The binder covers one face of a small β-sheet, two adjoining loops and the side of a helix on YcfA, a predicted RNA-binding protein of the HicA-like mRNA interferase family from Alphaproteobacteria. This surface combines exposed backbone, a hydrophobic patch and positively charged side chains.

Target sequence: MLTSSREIIRRLEREGWTLVRVTGSHHVFKNPASGNTLVVPHPKKDLGKGLVRAIYKGAGWNPD

Starting antibody Fv: VH: EVQLVQSGAEVKKPGSSVKVSCKASGGTADIIDYSWVRQAPGQGLEWMGVIKLYDGDTNYAQKFQGRVTITADESTSTAYMELSSLRSEDTAVYYCARQEFDVVPGDDGGYWGQGTLVTVSS VL: NFMLTQPHSVSESPGKTVTISCTRSSGSISLYAVQWYQQRPGSAPTTVIYDNTKRQSGVPDRFSGSIDSSSNSASLTISGLKTEDEADYYCQSSDSSDNSYVFGGGTKLTVL

In silico complex, binder last:
Amino acid sequence: MLTSSREIIRRLEREGWTLVRVTGSHHVFKNPASGNTLVVPHPKKDLGKGLVRAIYKGAGWNPD
Amino acid sequence: EVQLVQSGAEVKKPGSSVKVSCKASGGTADIIDYSWVRQAPGQGLEWMGVIKLYDGDTNYAQKFQGRVTITADESTSTAYMELSSLRSEDTAVYYCARQEFDVVPGDDGGYWGQGTLVTVSS
Amino acid sequence: NFMLTQPHSVSESPGKTVTISCTRSSGSISLYAVQWYQQRPGSAPTTVIYDNTKRQSGVPDRFSGSIDSSSNSASLTISGLKTEDEADYYCQSSDSSDNSYVFGGGTKLTVL
Repeated sequence: MLTSSREIIRRLEREGWTLVRVTGSHHVFKNPASGNTLVVPHPKKDLGKGLVRAIYKGAGWNPD
Repeated sequence: EVQLVQSGAEVKKPGSSVKVSCKASGGTADIIDYSWVRQAPGQGLEWMGVIKLYDGDTNYAQKFQGRVTITADESTSTAYMELSSLRSEDTAVYYCARQEFDVVPGDDGGYWGQGTLVTVSS
Repeated sequence: NFMLTQPHSVSESPGKTVTISCTRSSGSISLYAVQWYQQRPGSAPTTVIYDNTKRQSGVPDRFSGSIDSSSNSASLTISGLKTEDEADYYCQSSDSSDNSYVFGGGTKLTVL
């Protein structure tokens, strides 16, 4: 699994998610095709496995 | 819903320190931030700092850098703010505020404690 | 580093509509989410609006939040004003450069 916020955001952007809001350091991404949103803390070198798994689930990604 | 209960009012002498607690009940959010905000008599809200529970990172307003320490104990669901080198200008009501976020958004929200009056008498 | 500017006071009659503005001095209001808090006299603040437009649970739908990119401002609108709406209202947003939070100076709403 990707664990850095930078790499996670890079993948979200490649898959068409766009940054729509920031609250503090928490970045909100929206997938315009589905209307779904995700919250990613950024910048962070290591988000911890619990948050990463929640992000993977929300993005529809299969954890390794 | 989330409820925040803060420790009781305190009277302090100049030069001392105060530590205010904020105990949370309820809440199951993925991402939790605690801010501490103060309000001097007749004044507006002044942000002091934040702790992010997911990694323990803190950020303090420049005005309080070096005097404020924000911590959290997840086993007791309690956040703390300690302010040192107190002076009369630090007389204020001190609030904890909890911001909740889900990674996949549902009902996010913000919650406030009842406030703690800290009086610094000269 | 930025400021949020609110009018010092507004007043309006019961049953009418009031709008409280919150102008951001730098950075985009549209990117950095705005919260609105109500503080009745002698009480702790409570959250009314979060994430620009979303009502906190239990807040009546006569409270609404909006963003205007062209003026770089947020607004809190209260329709059907009631005397219990008399309070101080604060907007709040963040500064991504140092992860700090900024409050507006507050607006005293008087319901006459």

Binder residues are marked HC (heavy chain) or LC (light chain) and numbered sequentially along each chain, not by an antibody scheme. Unmarked residues belong to the target. All structures and binding effects described here are computed, not measured.

## Mutant 1: CDR-H1 and CDR-L3

The combination of HC I31->F and LC Y101->L is predicted to be neutral for binding. The phenylalanine keeps the isoleucine's contacts with H26, P41 and L51 but loses V39, and the leucine gives up the tyrosine's contact with G24. New contacts from HC D30 and HC Y54 may compensate. The starting design remains the parent sequence, the best so far, on which the next mutant is built.

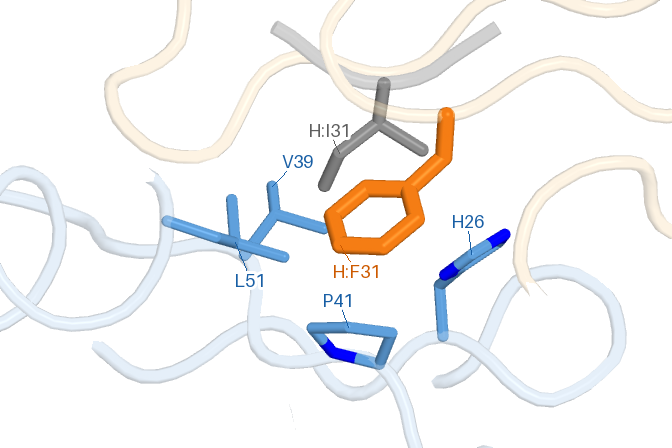
HC I31->F is shown near H26, V39, P41 and L51, with the old side chain gray, the new one orange and target residues blue. The close-ups each come from a single predicted structure, whose polar contacts are dashed; only those that persist from model to model count as bonds in the text.

## Mutant 2: CDR-H3

If HC P105->G is introduced, predicted binding improves greatly. The proline rests against T37, whereas the glycine makes no lasting contact. Elsewhere, R21 gains a backbone hydrogen bond from LC S30 and packing from LC A33. Glycine is flexible and has the backbone NH that proline lacks, so it may let the loop settle better beside the target strand. This mutant becomes the parent sequence.

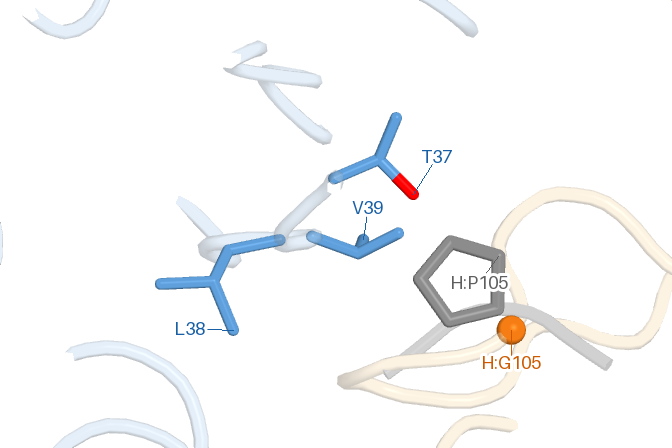
HC P105->G is shown with T37, L38 and V39.

## Mutant 3: CDR-L1 and CDR-L3

LC S30->D and LC Y101->F, when placed in the parent sequence, leave predicted binding about where it was. The bond from LC position 30 to R21 runs through backbone and survives, while phenylalanine lies against G24 as tyrosine does. Neither hydroxyl appears essential, and the parent is kept.

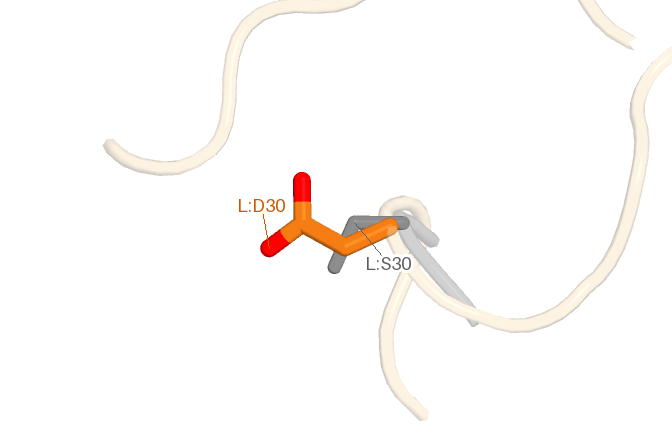
LC S30->D is shown, with no target residue close enough to draw.

## Mutant 4: CDR-H3

For predicted binding, HC F101->N with HC V103->I is strongly detrimental. The asparagine touches H26 and V39, replacing a ring that covers T23 and H26. The isoleucine preserves the valine's backbone bond to V39 and its packing against A54 and I55, and adds L51. Loss of the ring is a plausible cause, although the pair cannot be separated.

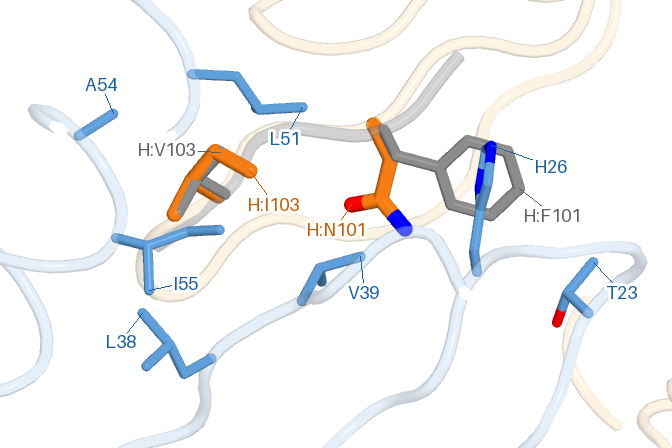
HC F101->N and HC V103->I are shown with T23, H26, V39, L51, A54 and I55.

## Mutant 5: CDR-L2

The binder bearing LC N52->D is predicted to underperform the parent sequence. The asparagine only grazes R21, while the aspartate forms a salt bridge with it, so the contacts do not explain the decline. Placing a second negative charge beside LC D51 may cost more than the bridge returns.

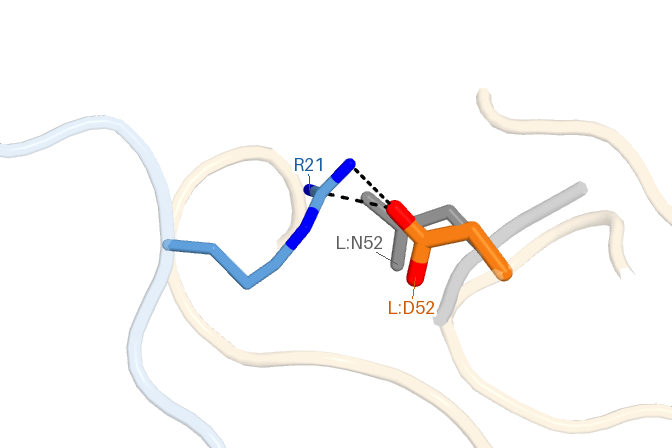
LC N52->D is shown with R21.

## Mutant 6: CDR-L1 and CDR-L3

With LC S30->A and LC S94->K, binding is expected to fall far below that of the parent sequence. The alanine retains the backbone bond to R21. The lysine lies against V22 and G24 but loses the serine's hydrogen bond to the G24 backbone, suggesting that a long, charged side chain suits this loop poorly.

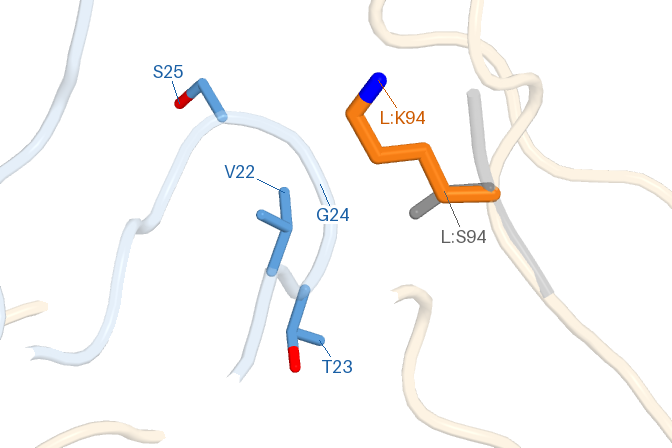
LC S94->K is shown with V22, T23, G24 and S25.

## Mutant 7: CDR-L2

The LC D51->E change hurts predicted binding. Glutamate keeps the salt bridge to R21 and adds packing, but the bond between LC S30 and R21 disappears. The extra methylene may nudge the arginine out of its preferred position.

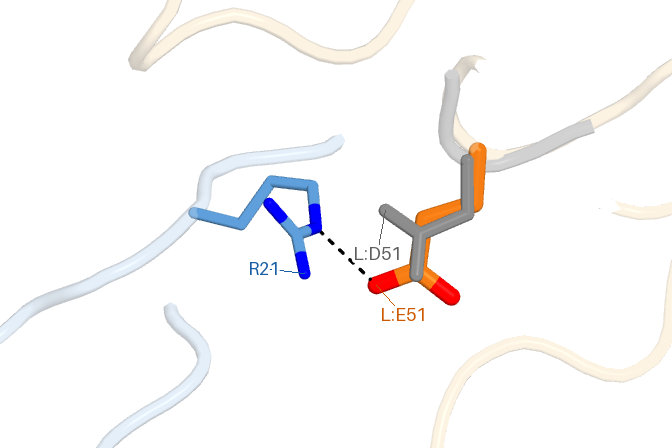
LC D51->E is shown with R21.

## Mutant 8: CDR-H1 and CDR-L3

If HC D30->I and LC N99->D are introduced, binding is predicted to improve. HC position 30 loses a faint contact with L51, while LC position 99 goes from brushing S25 to hydrogen bonding with its backbone. HC D107 also gains a bond to T23. These bonds may explain the gain, though neither substitution is tested alone. Both enter the parent sequence.

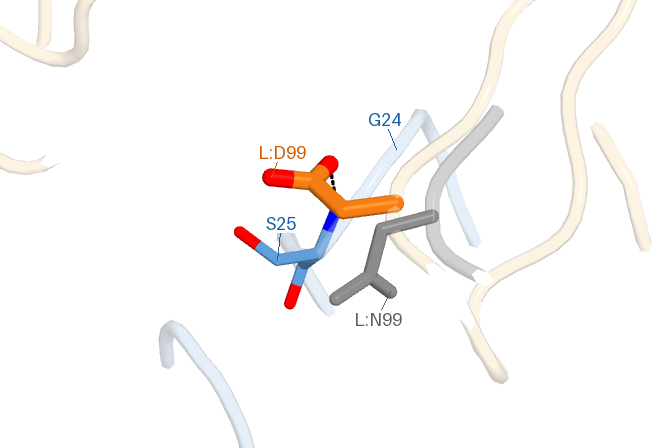
LC N99->D is shown with G24 and S25.

## Mutant 9: CDR-H1

HC T28->S leaves modelled binding essentially unchanged. Neither residue holds a contact with the target, so the missing methyl group probably matters little. The substitution is not carried forward.

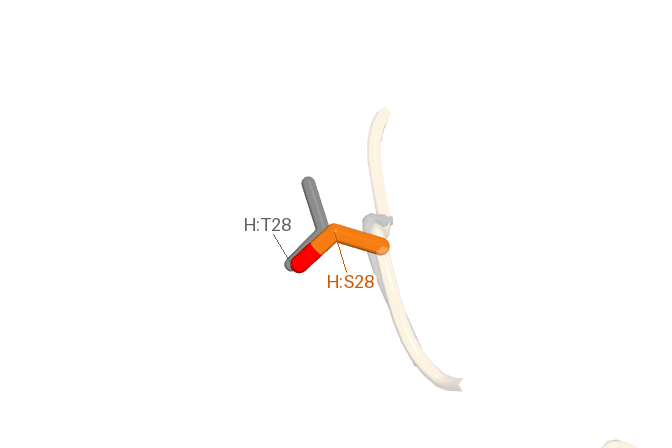
HC T28->S is shown, with no target residue close enough to draw.

## Mutant 10: CDR-H1 and CDR-H3

For computed binding, HC D33->L with HC G105->S is highly detrimental. Leucine still touches H26 but cannot form the aspartate's hydrogen bond to it. Serine, like glycine, only skims T37, yet the bond from HC D107 to T23 is lost. Mutant 1 loses the H26 bond without a net penalty, so altered loop geometry may contribute here.

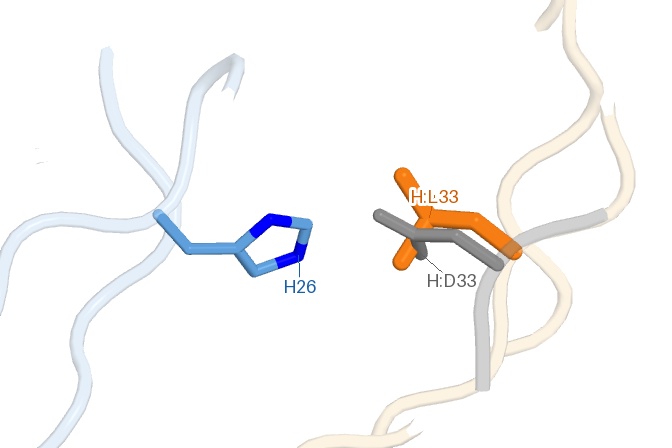
HC D33->L is shown with H26.

## Mutant 11: CDR-H3 and CDR-L3

The binder bearing the reversions HC G105->P and LC D99->N falls far short of the parent sequence in predicted binding. The asparagine loses the bond to the S25 backbone. The proline hardly touches T37, but hydrogen bonds vanish from HC V104 to T37, HC D107 to T23 and LC S30 to R21, consistent with an effect transmitted through the backbone.

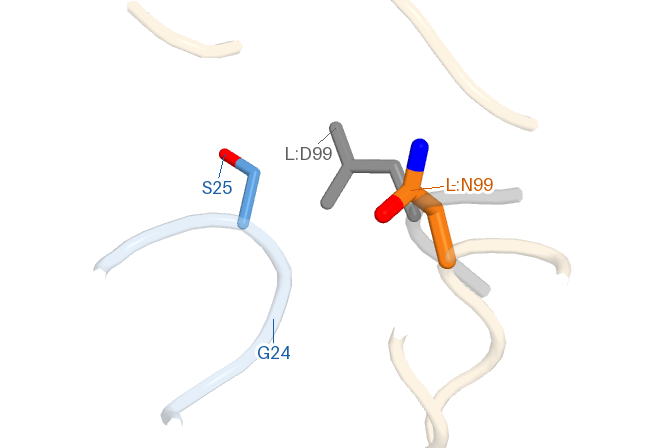
LC D99->N is shown with G24 and S25.

## Mutant 12: CDR-H1 and CDR-H3

With HC D33->G and HC F101->I, binding is expected to decrease sharply. In the parent sequence both positions contact H26, and the phenylalanine also covers T23. The mutant cannot be placed reliably on the target, so its contacts are unknown, but altering both partners of H26 may undermine the site.

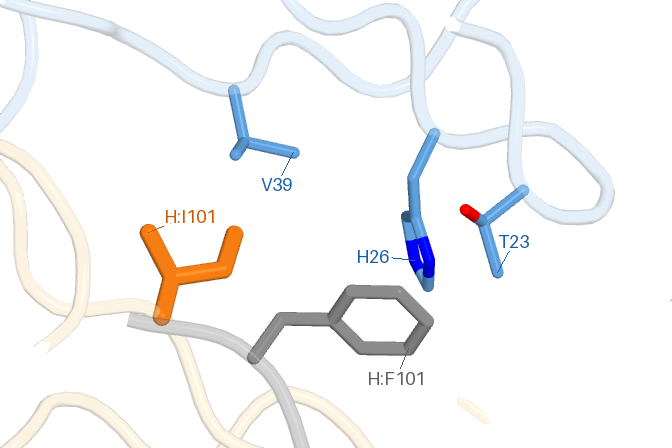
HC F101->I is shown with T23, H26 and V39.

## Mutant 13: CDR-L1 and CDR-L3

Combining LC S30->D with LC S96->L greatly hurts predicted binding. The aspartate keeps the backbone bond to R21, and the leucine presses against V22 and H27, which the serine scarcely reaches. However, LC D99 loses its bond to S25, and HC D55 its salt bridge to K44. Since mutant 3 tolerates the aspartate, the leucine's bulk is the likelier cause.

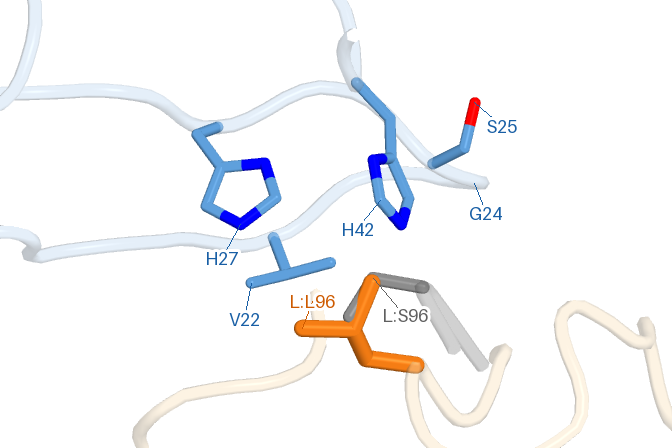
LC S96->L is shown with V22, G24, S25, H27 and H42.

## Mutant 14: CDR-H2

If HC L53->T is introduced, predicted binding stays about the same. Neither side chain engages the target consistently, which may explain why a smaller, polar residue is tolerated. The parent sequence is retained.

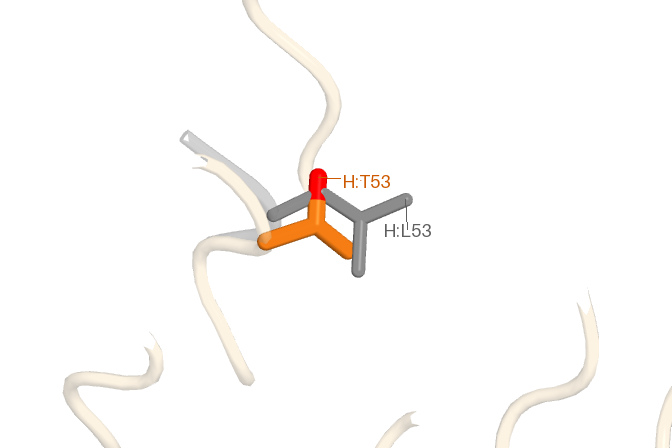
HC L53->T is shown, with no target residue close enough to draw.

## Mutant 15: CDR-H2 and CDR-H3

HC K52->Y and HC G105->P, when placed in the parent sequence, shift predicted binding very unfavorably. The tyrosine removes a positive charge near K44 and rests on S25, and the proline contacts T37 more fully than glycine does. Yet the same bonds to T37, T23 and R21 disappear as in mutant 11, which suggests that the shared proline is involved.

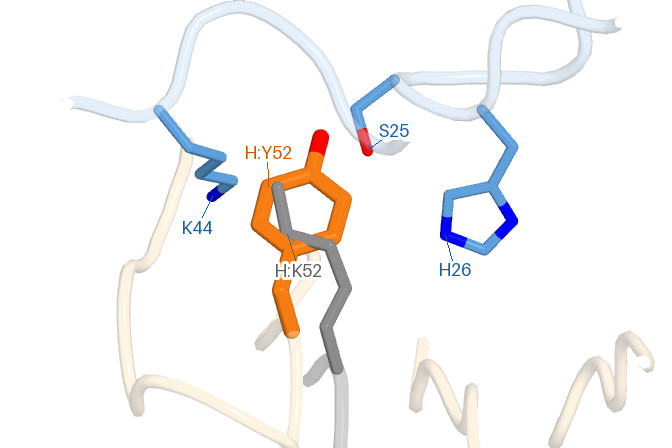
HC K52->Y is shown with S25, H26 and K44.

## Mutant 16: CDR-H2 and CDR-H3

For modelled binding, HC Y54->Q with HC V103->F is severely detrimental. The tyrosine spans P41, K44 and L51, whereas the glutamine merely brushes L51. The phenylalanine reaches L51 as well as A54 and I55, but loses the valine's backbone bond to V39, perhaps because its bulk holds the loop away. Either loss could matter.

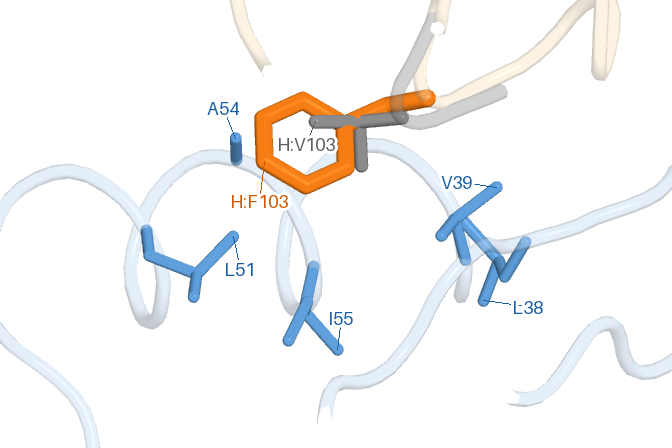
HC V103->F is shown with L38, V39, L51, A54 and I55.

## Mutant 17: CDR-H3

The binder bearing HC G106->F is predicted to perform far worse than the parent sequence. Glancing contacts with T37 and V39 give way to an equally slight one with T23, and HC D107 loses its bond to T23. The loop probably needs glycine's small size or flexibility here.

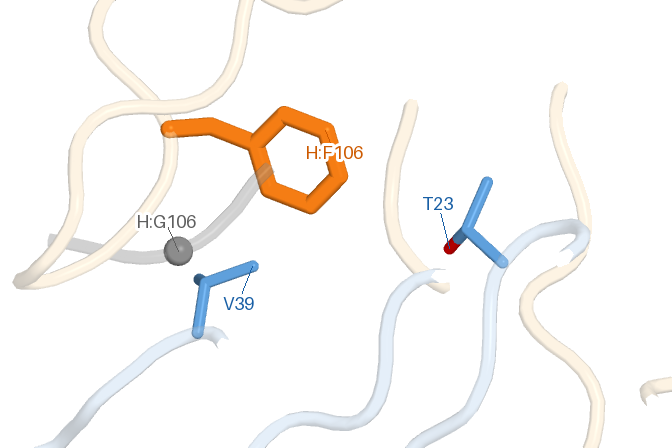
HC G106->F is shown with T23 and V39.

## The resulting interface

The best design is mutant 8, which carries HC D30->I, HC P105->G and LC N99->D. It is predicted to bind far better than the starting design, and its interface is modelled with moderate confidence.

Final sequence: VH: EVQLVQSGAEVKKPGSSVKVSCKASGGTAIIIDYSWVRQAPGQGLEWMGVIKLYDGDTNYAQKFQGRVTITADESTSTAYMELSSLRSEDTAVYYCARQEFDVVGGDDGGYWGQGTLVTVSS VL: NFMLTQPHSVSESPGKTVTISCTRSSGSISLYAVQWYQQRPGSAPTTVIYDNTKRQSGVPDRFSGSIDSSSNSASLTISGLKTEDEADYYCQSSDSSDDSYVFGGGTKLTVL

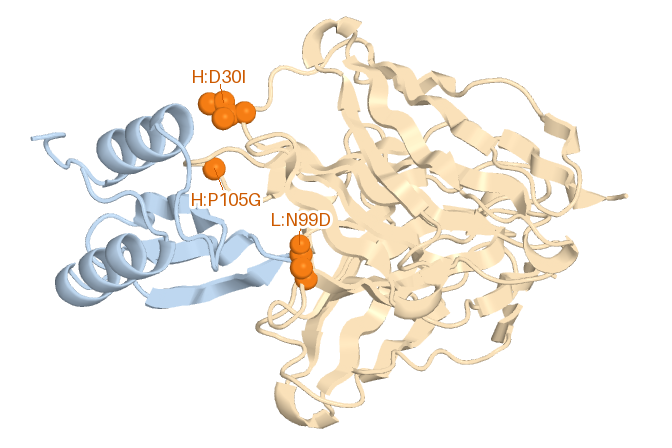
The final complex is shown with the target pale blue, the binder pale orange and side chains that differ from the start as orange spheres.

The predictions favor a binder that hydrogen bonds to the target's exposed backbone: LC L31 and LC A33 at V22, HC V103 at V39, and short polar residues, LC S94 and LC D99, at G24 and S25. Aliphatic HC I31 and HC V103 and aromatic HC Y54 cover the hydrophobic patch, while acidic HC D33 and aromatic HC F101 meet H26. Aspartates answer the positive charges, LC D51 at R21 and HC D55 and HC D57 at K44.

The predictions also favor glycine at HC positions 105 and 106, despite its minimal direct contact. They disfavor stiffening or enlarging that segment and placing a longer or additional acid beside R21. Less certainly, since the evidence comes from paired substitutions, they disfavor removing the heavy chain's contacting aromatic rings or adding bulk at LC positions 94 and 96.